The starting design is a 73-residue minibinder whose two helices lie against helical stretches of its target, a sequence from the phenylalanyl-tRNA synthetase beta subunit of Chitinophagaceae.

Target sequence: MSQVIEEKIKQIQEKLIQLCRRNAAIEKENSLLKEALEEQKTAAANAQTNMEAMQQQLDIARYGNSEMNPTERKAFEKRINTYLKEIDKCIALLSV

Starting binder: SIREAIEKKVETIRELRDALKDSVESAPPKEIAKILIELLEEVQKALNLAIELKREERERERRERGGGGRERN

This is the structural model for those sequences.
């Protein structure tokens, strides 16, 4: 009689240990997911700040002189291509 | 849905990006700046939607995983 009760108590204790382990694992996963979401939110905010800075520089080009010598033209093209690379990073971020 | 809105904006963004790539070596700088500003505006709108989508996903995941902590009268 007491041996049967003792085995049942032991089985209950083992189940409680398993539940505690599962709960701790779930809380760790939740914490890791929260961190990943905050990192992604930060990346999007940084991208928005970069876009605002690019817009400001483009407003200057939009309202400035339209005539460029070949050297100035190549520098402008290089800057535009740099902005296109940043936009490609944003497209990748938006596509996940 | 927000996800569908983001996907549609990404399509528009890709179209503007491709148009700009085709024009960068030949178009006047004023026209390039105009197109790129429009492109950046669409990217900013899509990023705002993506932030809202992440908030909804975080709230849904929190509800599904942590629902046992609610107070009841």
């Amino acid at each position: 009689m007491s041996q049967v009760i003792e085995e049942k108590i032991k089985q209950i204790q083992e189940k409680l240990i398993q539940l505690c382990r599962r709960n701790a694992a779930i809380e760790k996963e939740n914490s890791l997911l929260k961190e990943a979401l905050e990192e992604q939110k930060t990346a999007a905010a940084n991208a928005q700040t970069n876009m605002e800075a690019m817009q400001q520089q483009l407003d200057i080009a939009r309202y400035g002189n339209s005539e460029m010598n070949p050297t100035e033209r190549k520098a402008f093209e290089k800057r535009i291509n740099t902005y296109l690379k940043e936009i490609d990073k944003c497209i990748a971020l938006l596509s996940v | 849905s927000i996800r569908e809105a983001i996907e549609k904006k990404v399509e528009t963004i890709r179209e503007l990006r491709d148009a700009l790539k085709d024009s960068v070596e030949s178009a006047p700088p004023k026209e390039i700046a105009k197109i790129l500003i429009e492109l950046l505006e669409e990217v900013q709108k899509a990023l705002n939607l993506a932030i809202e989508l992440k908030r909804e996903e975080r709230e849904r995941e929190r509800r599904e995983r942590g629902g046992g902590g609610r107070e009841r009268n």

The binder's first helix follows the target from Arg73 to Ser95. Its second lays hydrophobic side chains against target Met51, Leu58, Ile80, Ile87 and Leu94. Every structure here is modelled, and every binding outcome is a prediction computed from that interface, not a measurement.

## Round 1: Position 10

What happens with serine in place of the binder's Val10?

Prediction: Predicted affinity is about the same, so valine stays. On the first helix, valine rests against target Leu94, which the small, polar serine only grazes. Binder Arg14 loses its contacts while binder Lys54 gains a hydrogen bond to the target's Val96 backbone, so the changes may offset each other.

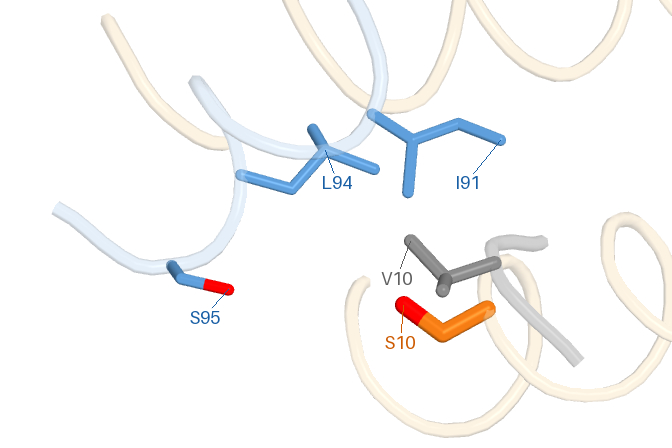
Serine (orange, new) in place of binder Val10 (gray, old), with target Ile91, Leu94 and Ser95 in blue. These views use one predicted model apiece and draw its polar contacts as dashes; the text follows the consensus of the predictions, so the two can differ.

## Round 2: Positions 10 and 65

What about methionine in place of binder Val10, with tyrosine in place of Arg65?

Prediction: Again predicted affinity holds steady, and neither mutation is kept. Methionine preserves the contact with target Leu94, while tyrosine brushes target Ile26 instead of Glu29. Position 10 seems to tolerate quite different side chains.

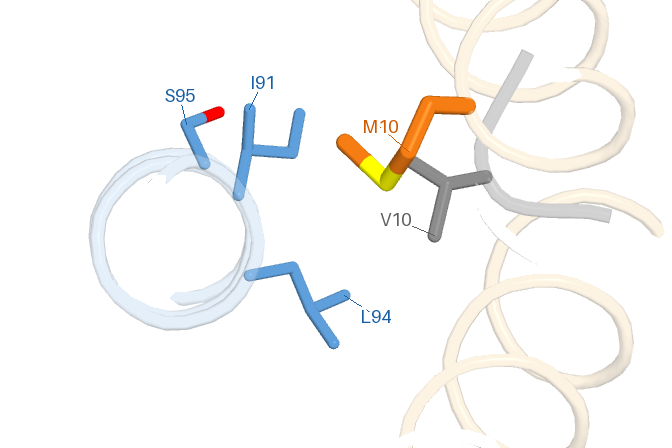
Methionine in place of binder Val10, near target Ile91, Leu94 and Ser95.

## Round 3: Positions 27 and 29

Where the binder's loop meets its second helix, what follows from glutamate in place of Ala27 and valine in place of Pro29?

Prediction: Predicted affinity falls sharply, and both are dropped. Ala27 had a backbone hydrogen bond to target Arg73, and Pro29 sat against target Met68 and Phe76. The variant cannot be placed reliably. Proline's rigid ring may shape this turn, but either mutation could be responsible.

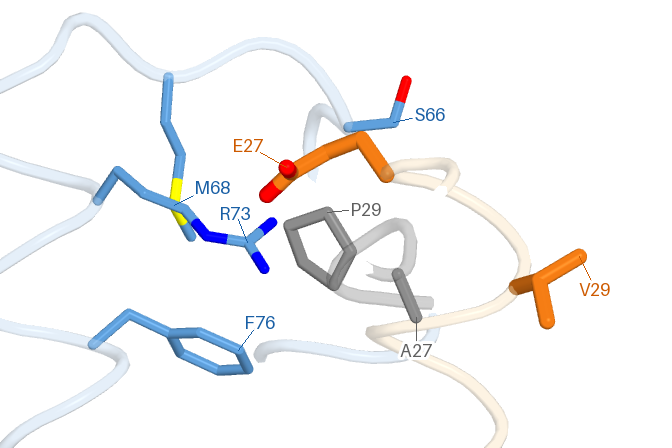
Glutamate and valine in place of binder Ala27 and Pro29, overlaid on the earlier pose near target Met68, Arg73 and Phe76.

## Round 4: Positions 27 and 36

How does the binder fare with valine in place of Ala27 and alanine in place of Leu36?

Prediction: Predicted affinity is higher, making this the best design so far. Val27 retains the backbone bond to target Arg73. On the second helix, Ala36 keeps leucine's contact with target Leu58 but gives up Ile80 and Tyr83. Binder Pro29 now reaches target Arg73, and binder Lys30 bonds to the target's Gly64 backbone. Less bulk may let the helix settle, though this round cannot separate the mutations.

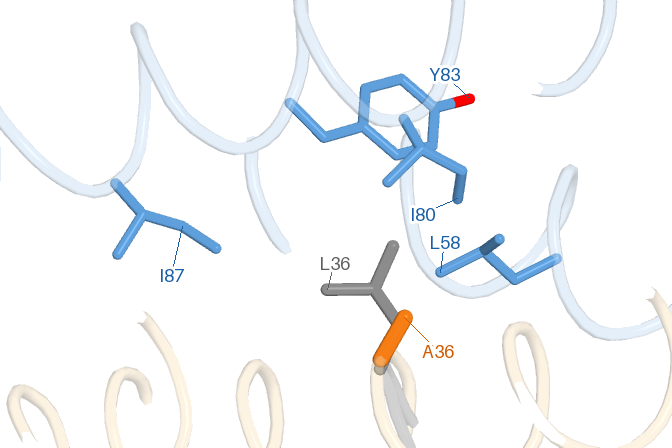
Alanine in place of binder Leu36, among target Leu58, Ile80, Tyr83 and Ile87.

## Round 5: Positions 29 and 36

What if the binder takes leucine in place of both Pro29 and Ala36?

Prediction: A large predicted loss rules out the pair. Leu36 regains target Ile80 and Tyr83, while Leu29 keeps target Met68 and Phe76 but loses Arg73. Binder Leu20 also leaves target Ile80 and Leu84, suggesting that added bulk at either site disturbs packing elsewhere.

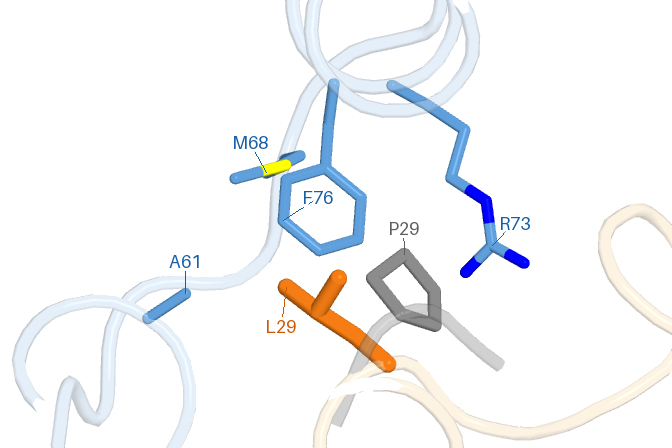
Leucine in place of binder Pro29, near target Ala61, Met68, Arg73 and Phe76.

## Round 6: Position 8

Does arginine in place of binder Lys8 matter?

Prediction: Predicted affinity hardly moves, and lysine remains. The mutation preserves the positive charge at a first-helix position where neither side chain steadily meets the target.

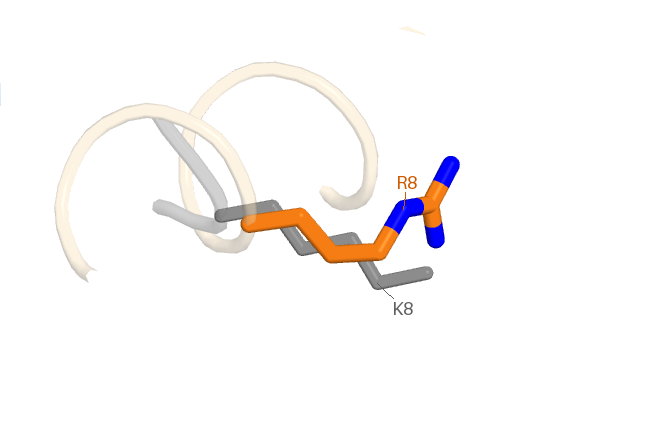
Arginine in place of binder Lys8, with no target residue close enough to draw.

## Round 7: Position 65

What does serine in place of binder Arg65 do?

Prediction: It leaves predicted affinity essentially unchanged and is not kept. At the far end of the second helix, arginine only skims target Asn30, so serine's lack of a steady contact probably costs little.

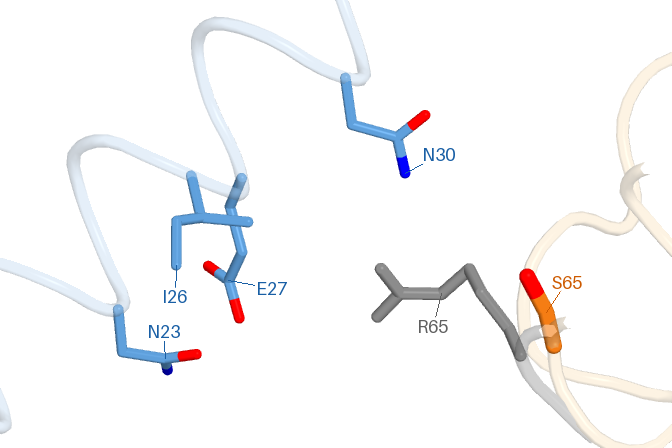
Serine in place of binder Arg65, near target Asn23, Ile26, Glu27 and Asn30.

## Round 8: Position 47

And alanine in place of Leu47, on the binder's second helix?

Prediction: Predicted affinity is lower, so leucine stays. Leucine spans target Ala44, Ala47, Gln48 and Leu94, whereas alanine scarcely reaches Leu94. Binder Asn48 also loses its hydrogen bond to target Gln48. A methyl group seems too short to bridge these stretches of the target.

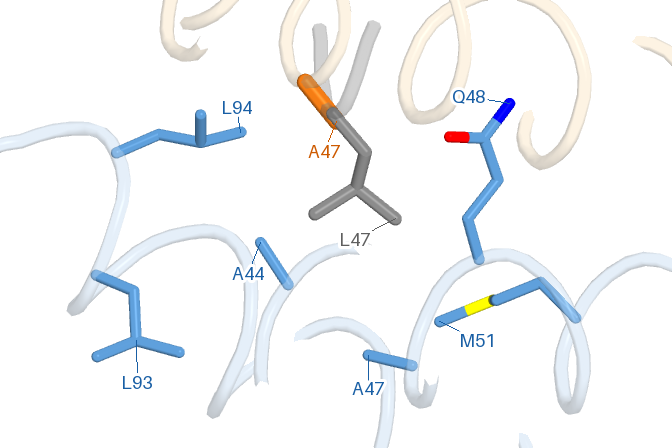
Alanine in place of binder Leu47, among target Ala44, Ala47, Gln48 and Leu94.

## Round 9: Positions 14 and 17

On the binder's first helix, what comes of asparagine in place of Arg14 and glutamate in place of Arg17?

Prediction: Predicted affinity falls steeply, and both arginines stay. Arg14 lay against target Ile91 and hydrogen-bonded to Ser95, while Arg17 formed a salt bridge with target Asp88. Glutamate could repel that aspartate, but with paired mutations and no dependable pose, the cause is uncertain.

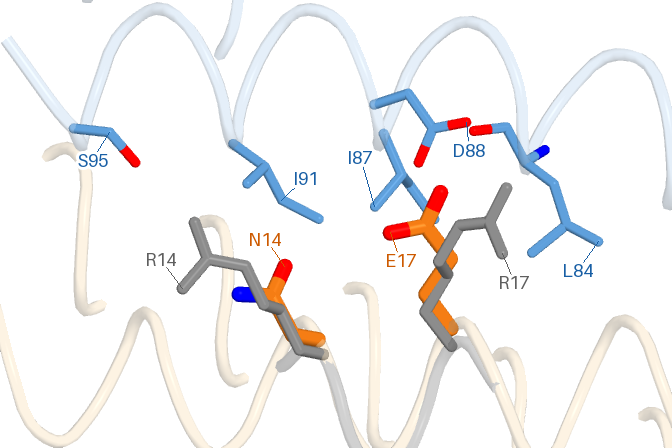
Asparagine and glutamate in place of binder Arg14 and Arg17, overlaid on the earlier pose near target Asp88, Ile91 and Ser95.

## Round 10: Position 39

How does the binder respond to asparagine in place of Leu39?

Prediction: The predicted loss is large, and leucine is retained. From the second helix it meets target Ile87, while asparagine finds no steady partner. The binder shifts, and its Leu20 leaves target Ile80 and Leu84. A polar amide probably suits this hydrophobic surface poorly.

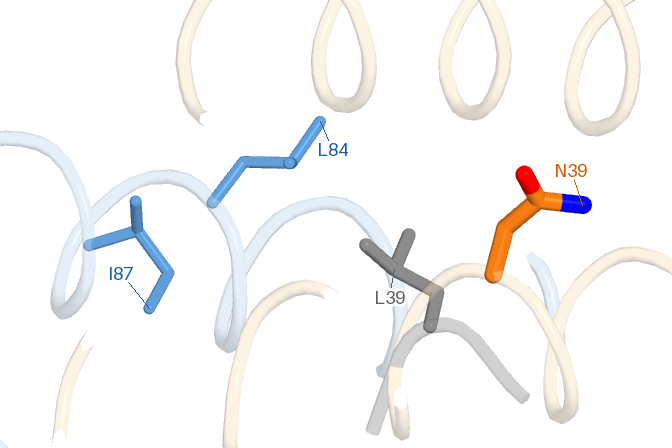
Asparagine in place of binder Leu39, beside target Leu84 and Ile87.

## Round 11: Position 13

What should we expect from phenylalanine in place of binder Ile13?

Prediction: Predicted affinity is far lower, so the mutation is discarded. Isoleucine on the first helix nestles against target Ile91, but the variant has no trustworthy placement. Both residues are hydrophobic, so the ring's size or shape is the likely problem.

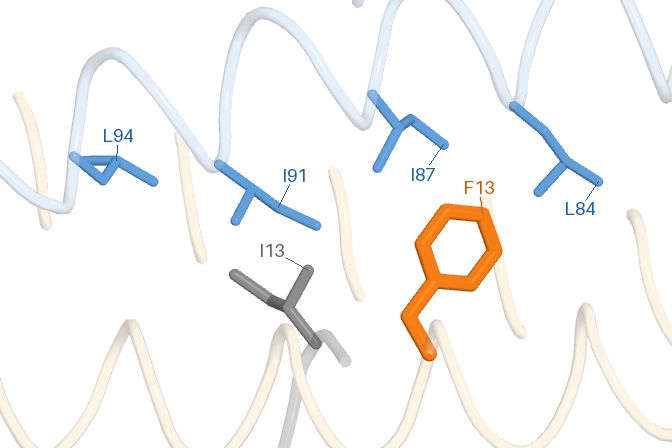
Phenylalanine in place of binder Ile13, overlaid on the earlier pose near target Ile87, Ile91 and Leu94.

## Round 12: Position 57

What does reversing a charge do, with arginine in place of binder Glu57?

Prediction: Predicted affinity stays about level, and glutamate remains. Late in the second helix, it only brushes target Leu37, and arginine makes no lasting contact. Neither charge appears to have a target partner.

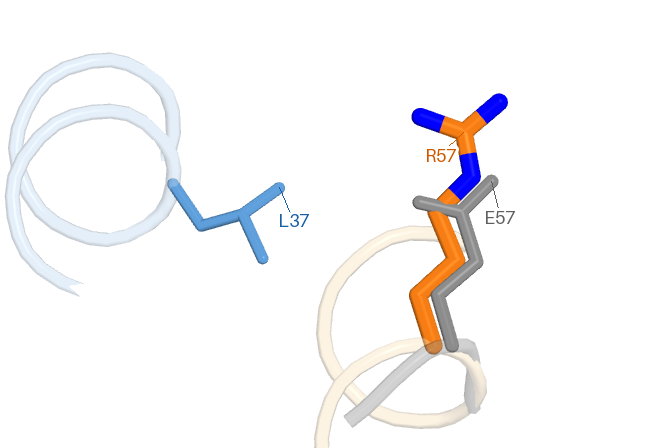
Arginine in place of binder Glu57, near target Leu37.

## Round 13: Position 65

How about histidine in place of binder Arg65?

Prediction: There is no clear predicted gain or loss, so arginine stays. Histidine gives up the glancing contact with target Asn30, as serine did, again suggesting that this position contributes little.

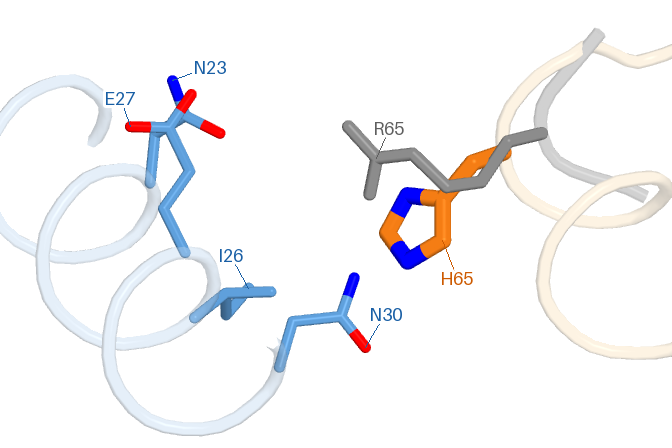
Histidine in place of binder Arg65, near target Asn23, Ile26, Glu27 and Asn30.

## Round 14: Position 36

What happens with valine in place of binder Ala36?

Prediction: Predicted affinity falls, and alanine is kept. Valine touches target Ile80 as well as Leu58, but binder Leu20 loses target Ile80 and binder Lys30 loses its bond to target Gly64. This lone mutation supports the idea that bulk here compromises other contacts.

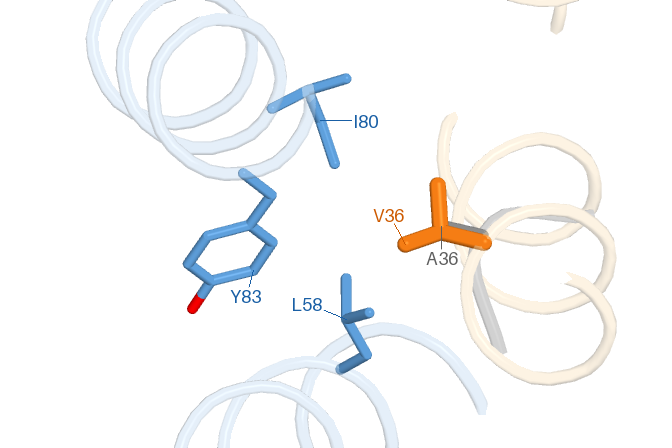
Valine in place of binder Ala36, among target Leu58, Ile80 and Tyr83.

## Round 15: Positions 14 and 47

What of lysine in place of binder Arg14, together with methionine in place of Leu47?

Prediction: The pair brings a predicted loss and is set aside. Lysine keeps target Ile91 but lacks the hydrogen bond to Ser95. Methionine keeps target Ala44 and Leu94 but misses Ala47 and Gln48. Preserving charge and hydrophobicity is apparently insufficient, though either mutation could explain the result.

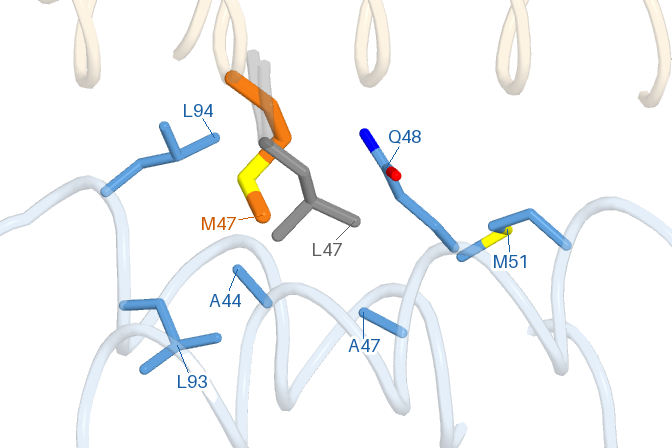
Methionine in place of binder Leu47, among target Ala44, Ala47, Gln48 and Leu94.

## Round 16: Position 40

What does valine in place of Leu40 do on the binder's second helix?

Prediction: Predicted affinity rises, and this becomes the best design so far. Valine holds target Met51 and Met54 while giving up Gln55 and Ile87. A compact side chain may fit more easily, but the contacts alone do not explain the gain.

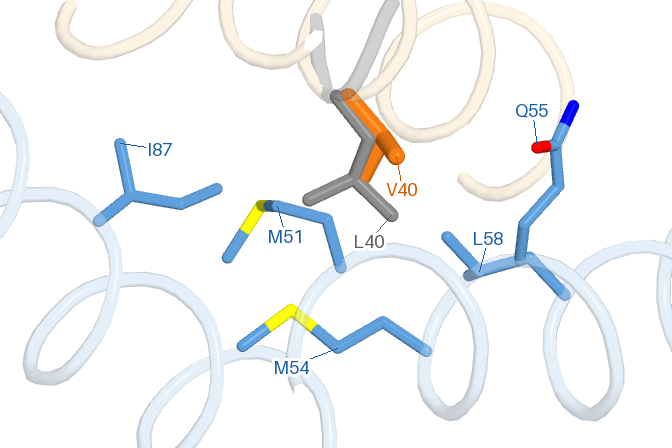
Valine in place of binder Leu40, among target Met51, Met54, Gln55 and Ile87.

## Round 17: Position 17

And valine in place of binder Arg17?

Prediction: Predicted affinity is much lower, so arginine stays. Valine cannot form the salt bridge with target Asp88, and no reliable pose emerges. Both variants lacking Arg17 fare badly, suggesting that this charge pair helps anchor the binder.

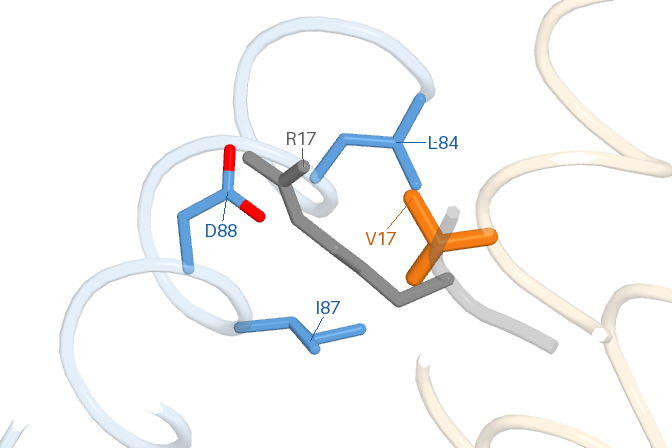
Valine in place of binder Arg17, overlaid on the earlier pose near target Leu84, Ile87 and Asp88.

## What the target wants

The best design overall comes from round 16, with valine in place of Ala27, alanine in place of Leu36 and valine in place of Leu40. Its predicted affinity is far higher than the starting design's, and its interface is modelled with confidence.

Final binder: SIREAIEKKVETIRELRDALKDSVESVPPKEIAKIAIELVEEVQKALNLAIELKREERERERRERGGGGRERN

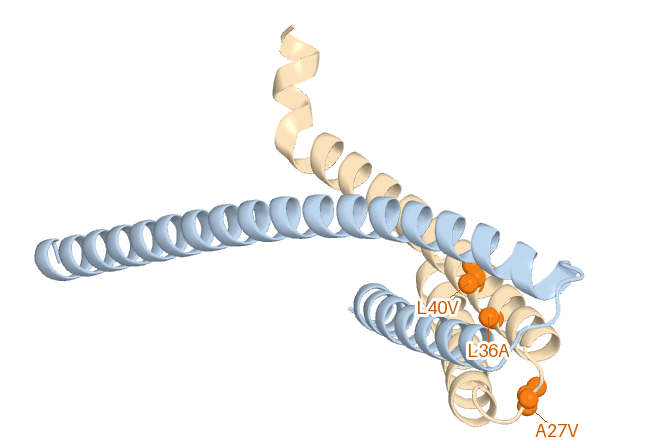
The whole final complex, with the target pale blue, the binder pale orange and the side chains that differ from the start as orange spheres.

The predictions favor a hydrophobic binder face with carefully sized side chains: Ile13 against target Ile91, Leu39 against target Ile87, and Leu47 between target Ala44 and Leu94. Smaller residues are preferred at binder positions 36 and 40, with alanine facing target Leu58 and valine facing target Met51 and Met54. Alongside this face, binder Arg17 supplies a positive partner for target Asp88.

Binder Arg14, Val27 and Pro29 are reasonable to keep, although they were changed only alongside other mutations. Binder positions 8, 10, 57 and 65 tolerate the substitutions tried. The predictions argue against an aromatic ring at binder position 13, losing the positive charge at 17, added bulk at 36, a polar residue at 39 and trimming 47 to alanine.